Designing a minibinder against a Planctomycetia transposase IS200-like domain-containing protein

Target sequence: MNDSPLGLFITWTVYGTFLPGDARHWRHRIGGEQPSSAGLQRWHQERLVHPVILLDNKMRQLASDSIAEMTDFRDWTIWNIQARTNHVHVVVSAPGYAPALVRDQMKAQATRGLRRSFPVFVDRPVWTTKGDIQFLDTEADIETCVRYLSEAQDRKGRDQ

Starting binder: MSEQFLIFLEELLFQIPFYFKKHPRISPERQPKIVVSGVEAFVEFYSEGKITDRESFDDFLDSFLDEVDAQ

Computed backbone of the complex, before any changes:
């Protein structure tokens, strides 16, 4: 039924935050997509069971290192990892594995690393449930995706 | 066998050898015994309803690996 894609572009977000629009539309260059109005987003954050904990520099590095170490052991190829203040992007090749399994295991490994070093994450969510998965069918798709993420990262503060 | 059982079993079977790579003081002679013990414990905890979601699986795994490290 499904062929294994050559690569996966996976994005998930910190608990209580919304996915940034630039990450959702790397192929089409559509302007930032808002998950909801700013007022609705604020309203949701005020009603969360747990407070939002954004990633500082050390947390971002640990999440990236935890994922990279696990994927290297599994012989999955990481083309790009970018842990940002409120989300993580991974471009990965994991042939023979279901895409949701790949996402969920990377998220779990990052969670384990974070909770071990930052007890504030114990007994509460680190991430939103699930996460976005986009298929990359060719080597050119992978290269374009990685380049887009690098350029988007450089412009993030100026455009938002 | 549920899909969840198989997914967590697959994860356990990579996580234990991954732990050995990070802890080379665990002798090669002990390693197969630890894998078997981990699978047996997992099957028992799962059948008793103690592993029902990602969080309870992660708690099981952390506890098991901590016990291995304490020996």
């Amino acid at each position: 039924m499904n062929d294994s894609p050559l690569g996966l572009f996976i994005t998930w977000t910190v608990y209580g935050t919304f996915l940034p629009g630039d990450a959702r539309h790397w192929r089409h260059r559509i302007g930032g997509e808002q998950p909801s109005s700013a007022g609705l987003q604020r309203w949701h954050q005020e009603r969360l069971v747990h407070p939002v904990i954004l990633l500082d520099n050390k947390m971002r590095q640990l999440a990236s290192d935890s994922i990279a170490e696990m994927t290297d052991f599994r012989d999955w190829t990481i083309w790009n990892i970018q842990a940002r203040t409120n989300h993580v992007h991974v471009v990965v090749s994991a042939p023979g594995y279901a895409p949701a399994l790949v996402r969920d295991q990377m998220k779990a490994q990052a969670t384990r690393g974070l909770r071990r070093s930052f007890p504030v994450f114990v007994d509460r969510p680190v991430w939103t449930t699930k996460g976005d998965i986009q298929f990359l069918d060719t080597e050119a798709d992978i290269e374009t995706c990685v380049r887009y993420l690098s350029e988007a990262q450089d412009r993030k503060g100026r455009d938002q | 066998m549920s899909e969840q059982f198989l997914i967590f079993l697959e994860e356990l079977l990579f996580q234990i050898p991954f732990y050995f790579k990070k802890h080379p003081r665990i002798s090669p002679e002990r390693q197969p015994k630890i894998v078997v013990s981990g699978v047996e414990a997992f099957v028992e905890f799962y059948s008793e309803g103690k592993i029902t979601d990602r969080e309870s699986f992660d708690d099981f795994l952390d506890s098991f690996l901590d016990e291995v490290d304490a020996q």

All structures and binding changes here are computed predictions, not experimental observations.

1. The predicted effect of the binder changes Glu10Asp and Glu11Asn is a large reduction in binding against the parent, the best design so far. Glu10 had a salt bridge to target Arg74, and both glutamates contacted target Gln105. The shorter side chains may not reach, but the candidate has no reliable pose to show this.

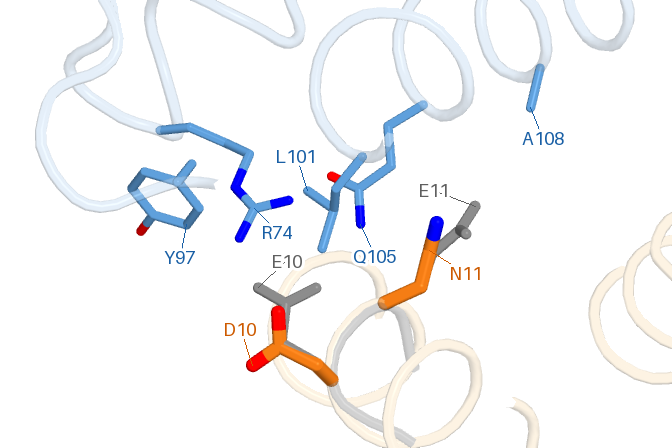
Glu10Asp and Glu11Asn laid onto the parent's pose near target Arg74 and Gln105, with old side chains gray, new ones orange and target residues blue. The close-ups each come from a single predicted structure, whose polar contacts are dashed; the text counts only contacts that most of the models share.

2. Once Ser63Ala is made, the modelled interaction is about as strong as the parent's. Neither side chain at this helix 3 position makes steady contact with the target. The parent stays.

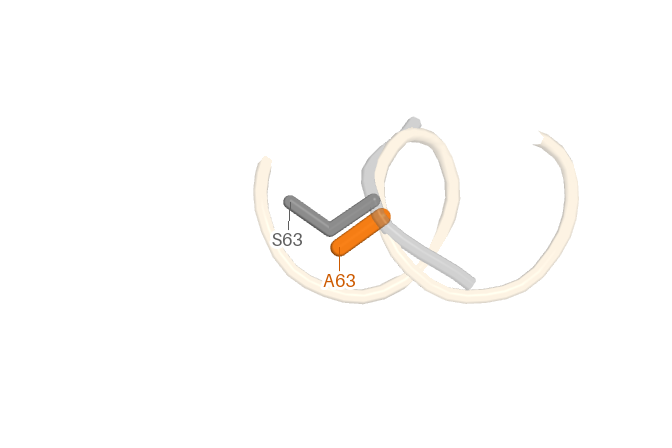
Ser63Ala, with no target residue close enough to draw.

3. Consider Glu44Lys with Asp58Asn. Predicted affinity is raised greatly, and this candidate becomes the parent. Position 44, in helix 2, has no steady target contact before or after. In helix 3, Asp58 grazed target Arg112, and Asn58 grazes both it and target Ala108. Such faint contacts do not explain the gain, and this pair alone cannot show which change matters.

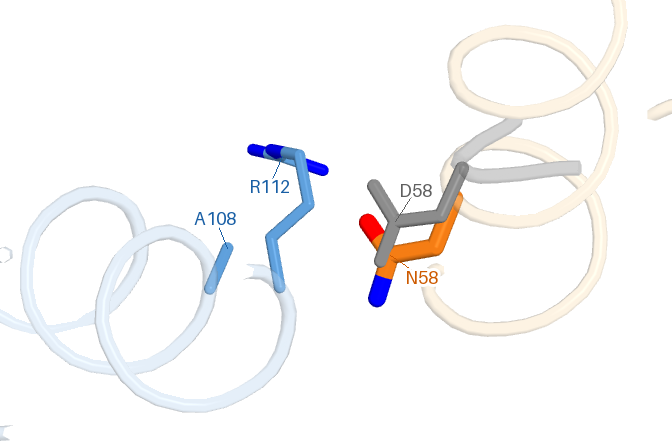
Asp58Asn beside target Ala108 and Arg112.

4. Against the parent, the Arg54Ile candidate wins on predicted affinity and is carried forward. Arg54 lay against target Ala108, whereas Ile54 rests on target Asp104 and Gln105 in a shifted pose. Binder Glu11 takes over from Glu10 the salt bridge to target Arg74 and the hydrogen bond to Gln105, which binder Asn58 now also bonds. A compact hydrophobic residue may let helix 3 sit better.

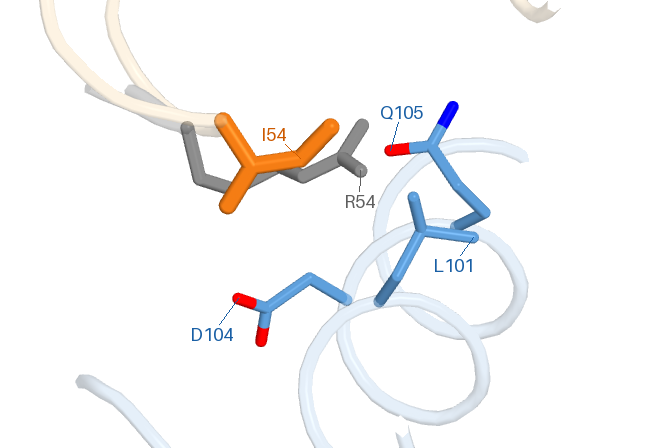
Arg54Ile near target Asp104 and Gln105, with the old binder laid onto the new pose.

5. The candidate with Pro17Tyr and Lys21His is predicted to perform better than the parent, and replaces it. As before, position 17 brushes target Phe73 and position 21 leans on it. Binder Phe14 regains a contact with target Met70 that the shift had cost. Removing a proline may steady helix 1, or histidine may suit the aromatic neighbour; the two changes are not separated.

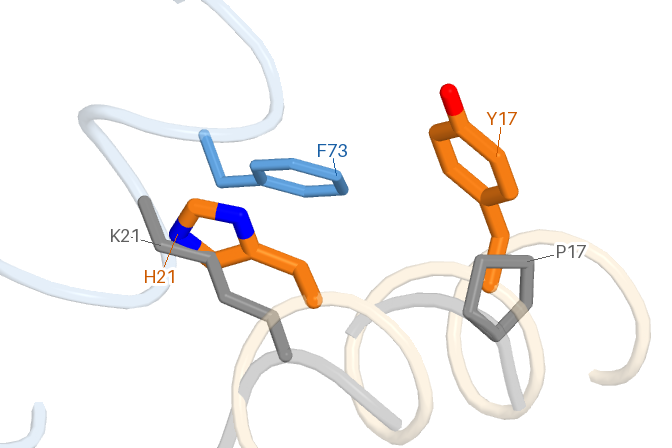
Pro17Tyr and Lys21His beside target Phe73.

6. If the binder is changed by Glu11Asp and Phe57Leu, it is expected to bind far less strongly. Asp11 keeps the contacts with target Gln105 but loses the salt bridge to target Arg74, probably for lack of reach. Leu57 loses Phe57's light touch on Gln105. Either change could contribute.

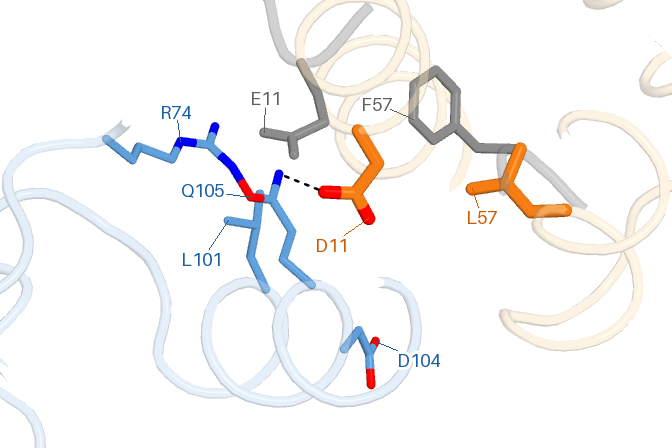
Glu11Asp and Phe57Leu near target Arg74 and Gln105.

7. The computed effect of Glu11Ile is a reduction in binding. Isoleucine lies against target Asp104 and Gln105 but can form neither glutamate's salt bridge nor its hydrogen bond. The pose shifts, and binder Asn58 loses its bonds to target Gln105 and Arg112. Binder Glu10 picks up target Arg74, apparently without making up the loss.

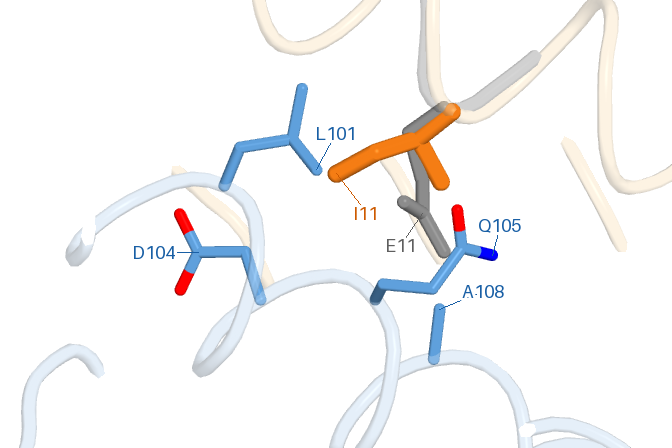
Glu11Ile near target Asp104 and Gln105, with the old binder laid onto the new pose.

8. Once Gln15Met and Val36Ala are made, the predicted interaction is preserved, and the parent stays. Gln15 only skimmed the target, while Met15 settles against target Met70. Binder Phe14, however, loses both Met70 and target Phe73, so gain and loss may cancel. Position 36 has no steady target contact either way.

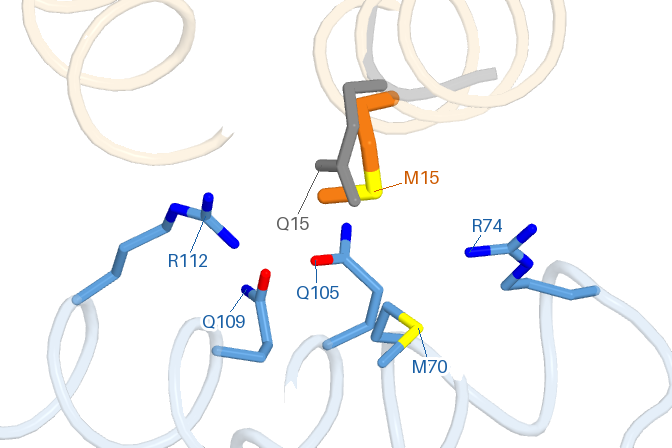
Gln15Met among target Met70, Arg74, Gln105, Gln109 and Arg112.

9. Consider Phe42Tyr. Predicted affinity is neither raised nor lowered. This helix 2 position makes no steady target contact, with or without the hydroxyl.

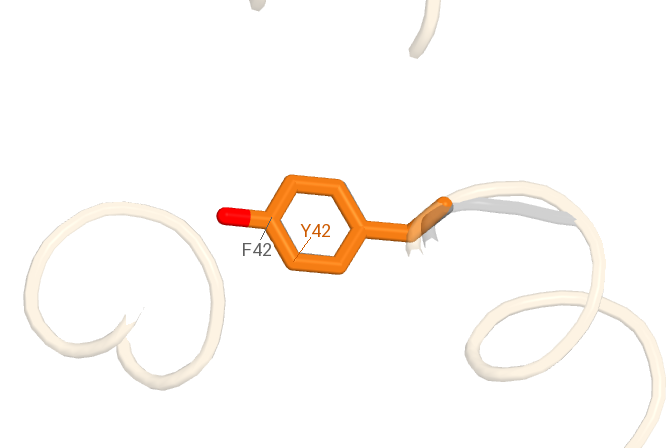
Phe42Tyr, with no target residue within drawing distance.

10. The candidate with Phe18Pro and Asp62Tyr loses heavily on predicted affinity and finds no dependable pose. Phe18 covered target Glu69, Met70 and Phe73, and Asp62 formed a salt bridge with target Arg112. Proline removes a ring and may distort helix 1, while tyrosine removes a complementary charge. Either could be responsible.

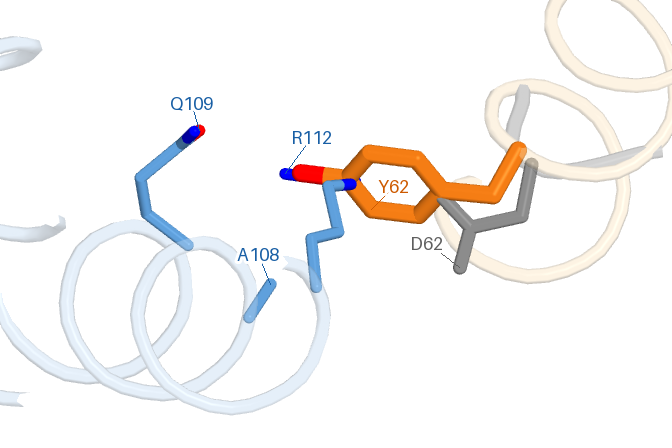
Asp62Tyr laid onto the parent's pose near target Ala108, Gln109 and Arg112.

11. With Ile54Arg and Asp69Ala, the candidate is predicted to perform far worse than the parent. Arg54 only grazes target Asp104, where isoleucine sat against it and target Gln105. Binder Glu11 yields target Arg74 to Glu10, and binder Asn58 loses its hydrogen bonds. Binder position 69 has no steady target contact, so undoing the change from candidate 4 is the likelier cause.

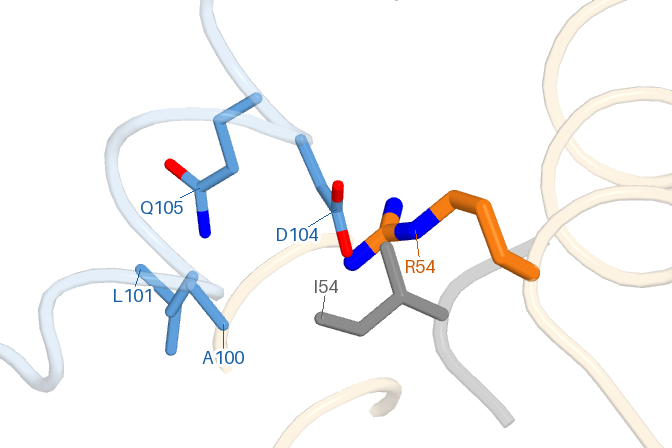
Ile54Arg beside target Leu101, Asp104 and Gln105.

12. If the binder is changed by Tyr17Glu, it is expected to bind about as strongly. Glutamate rests on target Phe73, which tyrosine only brushed. Position 17 apparently needs no aromatic ring, though the parent keeps its tyrosine.

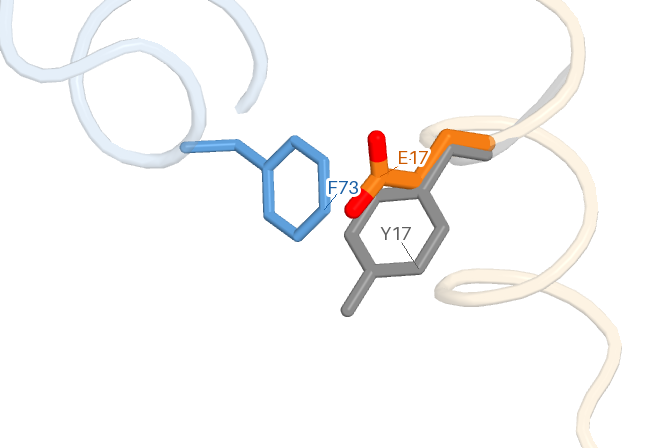
Tyr17Glu beside target Phe73.

13. The predicted effect of Ile7Val with Lys22Arg is neutral. Position 7 still just reaches target Leu101. Arg22 stays against target Glu69 but lacks lysine's salt bridge to it, and remains near the like charge of target Arg116. That bridge seems to matter little.

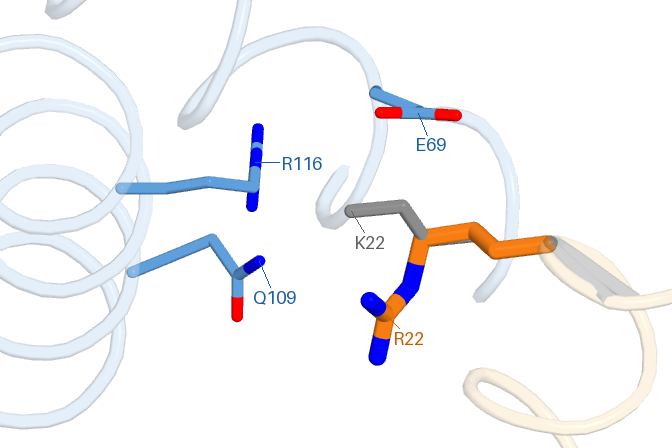
Lys22Arg near target Glu69 and Arg116.

14. Once Ile54Arg and Asn58Gln are made, the modelled interaction is badly undermined. The pose shifts, Arg54 hardly meets the target, and Gln58 lies on target Ala108 instead of bonding to target Gln105 and Arg112. Binder Glu11 also loses its polar bonds. Since candidate 11 also fares poorly with Arg54, glutamine's own share is uncertain.

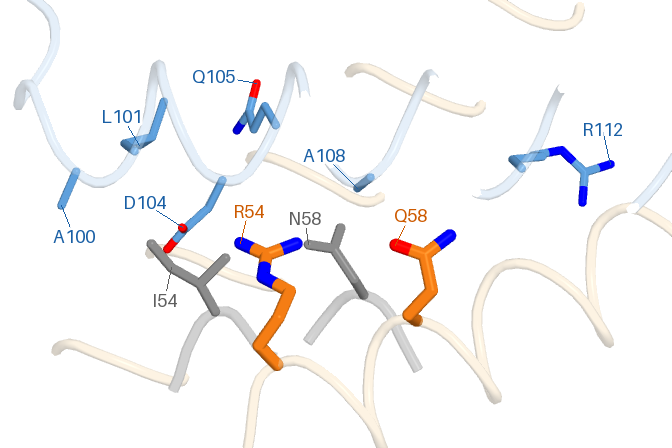
Ile54Arg and Asn58Gln near target Asp104, Gln105, Ala108 and Arg112.

15. Consider Phe14Tyr with Asn58Glu. Predicted affinity is lowered sharply, and no trustworthy pose emerges. Phe14 nestled against target Met70, Phe73 and Arg74, where a hydroxyl may fit poorly. Glu58 replaces a hydrogen-bonding amide with a longer, charged group. Their effects cannot be told apart.

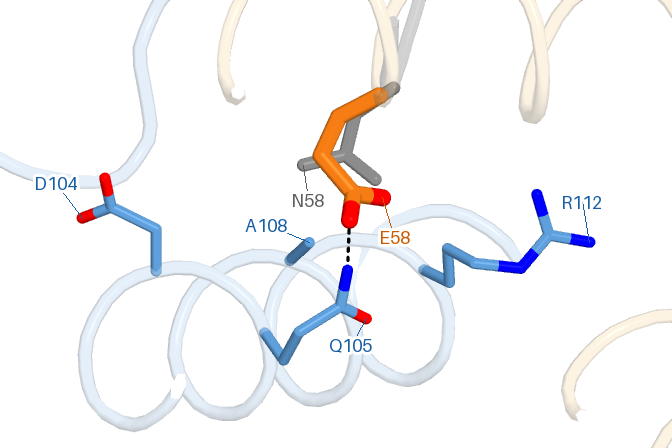
Asn58Glu near target Asp104, Gln105, Ala108 and Arg112.

16. Against the parent, the Phe57Asn candidate loses by a wide margin on predicted affinity. Only a faint contact with target Gln105 disappears, which hardly explains so much. The ring may instead support the binder's own core, a reading that also fits Leu57 in candidate 6.

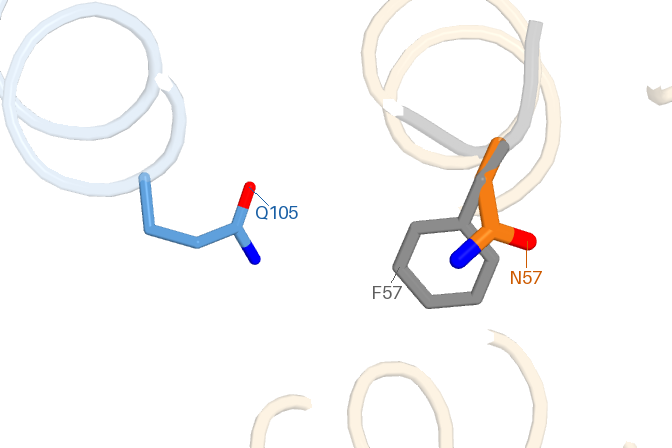
Phe57Asn near target Gln105.

17. The Ile7Val candidate is predicted to perform on par with the parent, which is retained. Both side chains only skim target Leu101, so one carbon fewer seems to cost little.

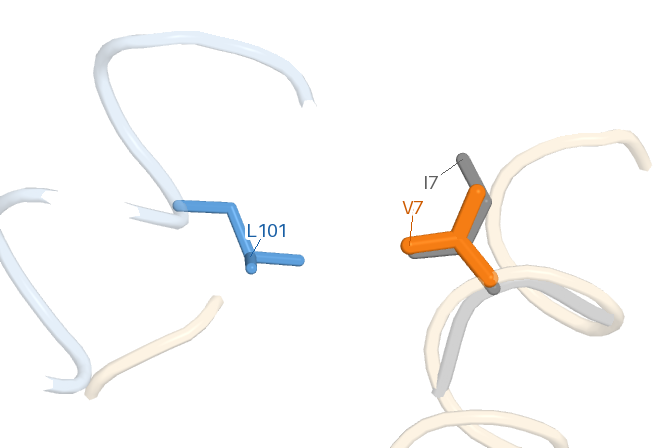
Ile7Val beside target Leu101.

18. If the binder is changed by Asn58Asp, it is expected to bind far less strongly, and its pose becomes uncertain. Asn58 bonded to target Gln105 and Arg112. Aspartate is similar in size but cannot donate a side-chain hydrogen bond, and its charge may be unwelcome near target Asp104. This single reversal suggests that Asp58Asn drove much of the gain in candidate 3.

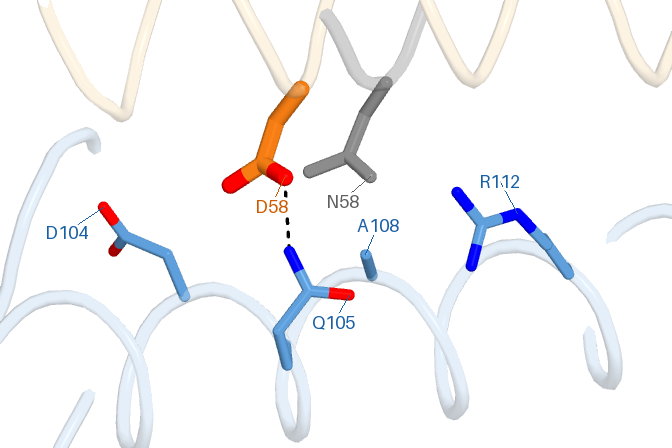
Asn58Asp laid onto the parent's pose near target Asp104, Gln105 and Arg112.

The best design overall is candidate 5, which carries Pro17Tyr, Lys21His, Glu44Lys, Arg54Ile and Asp58Asn. It is predicted to bind far better than the start, with a confidently modelled interface.

Final binder: MSEQFLIFLEELLFQIYFYFHKHPRISPERQPKIVVSGVEAFVKFYSEGKITDIESFNDFLDSFLDEVDAQ

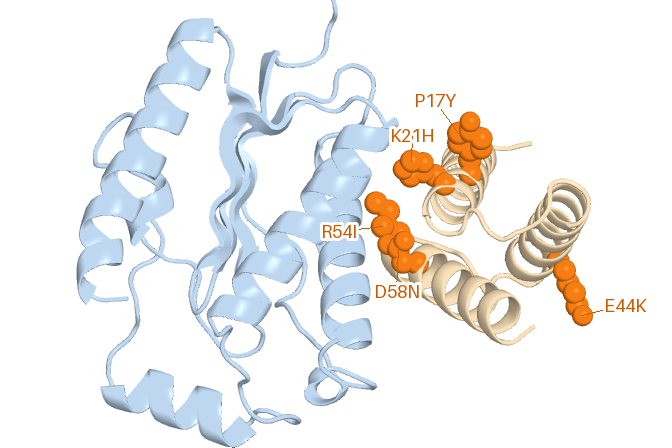
The final complex, with the target pale blue, the binder pale orange and side chains that differ from the start as orange spheres.

The predictions favor a binder that meets this target's helices with helices 1 and 3. On helix 1, they favor Glu11, long and charged enough to link target Arg74 and Gln105. Phe14 and Phe18 cover the hydrophobic patch at target Met70 and Phe73, with His21 alongside. On helix 3, they favor compact, hydrophobic Ile54 against target Asp104 and Gln105, a neutral amide in Asn58 for target Gln105 and Arg112, and aromatic Phe57, perhaps as internal support. Acidic Asp62 pairs with target Arg112. The evidence for positions 14, 18, 21 and 62 comes only from paired changes.

The predictions argue against a shorter or nonpolar side chain at binder position 11, proline at 18, arginine at 54, a small polar residue at 57 and an acid at 58. Binder positions 7, 15, 17, 22, 36, 42 and 63 tolerate the substitutions tried in the neutral candidates.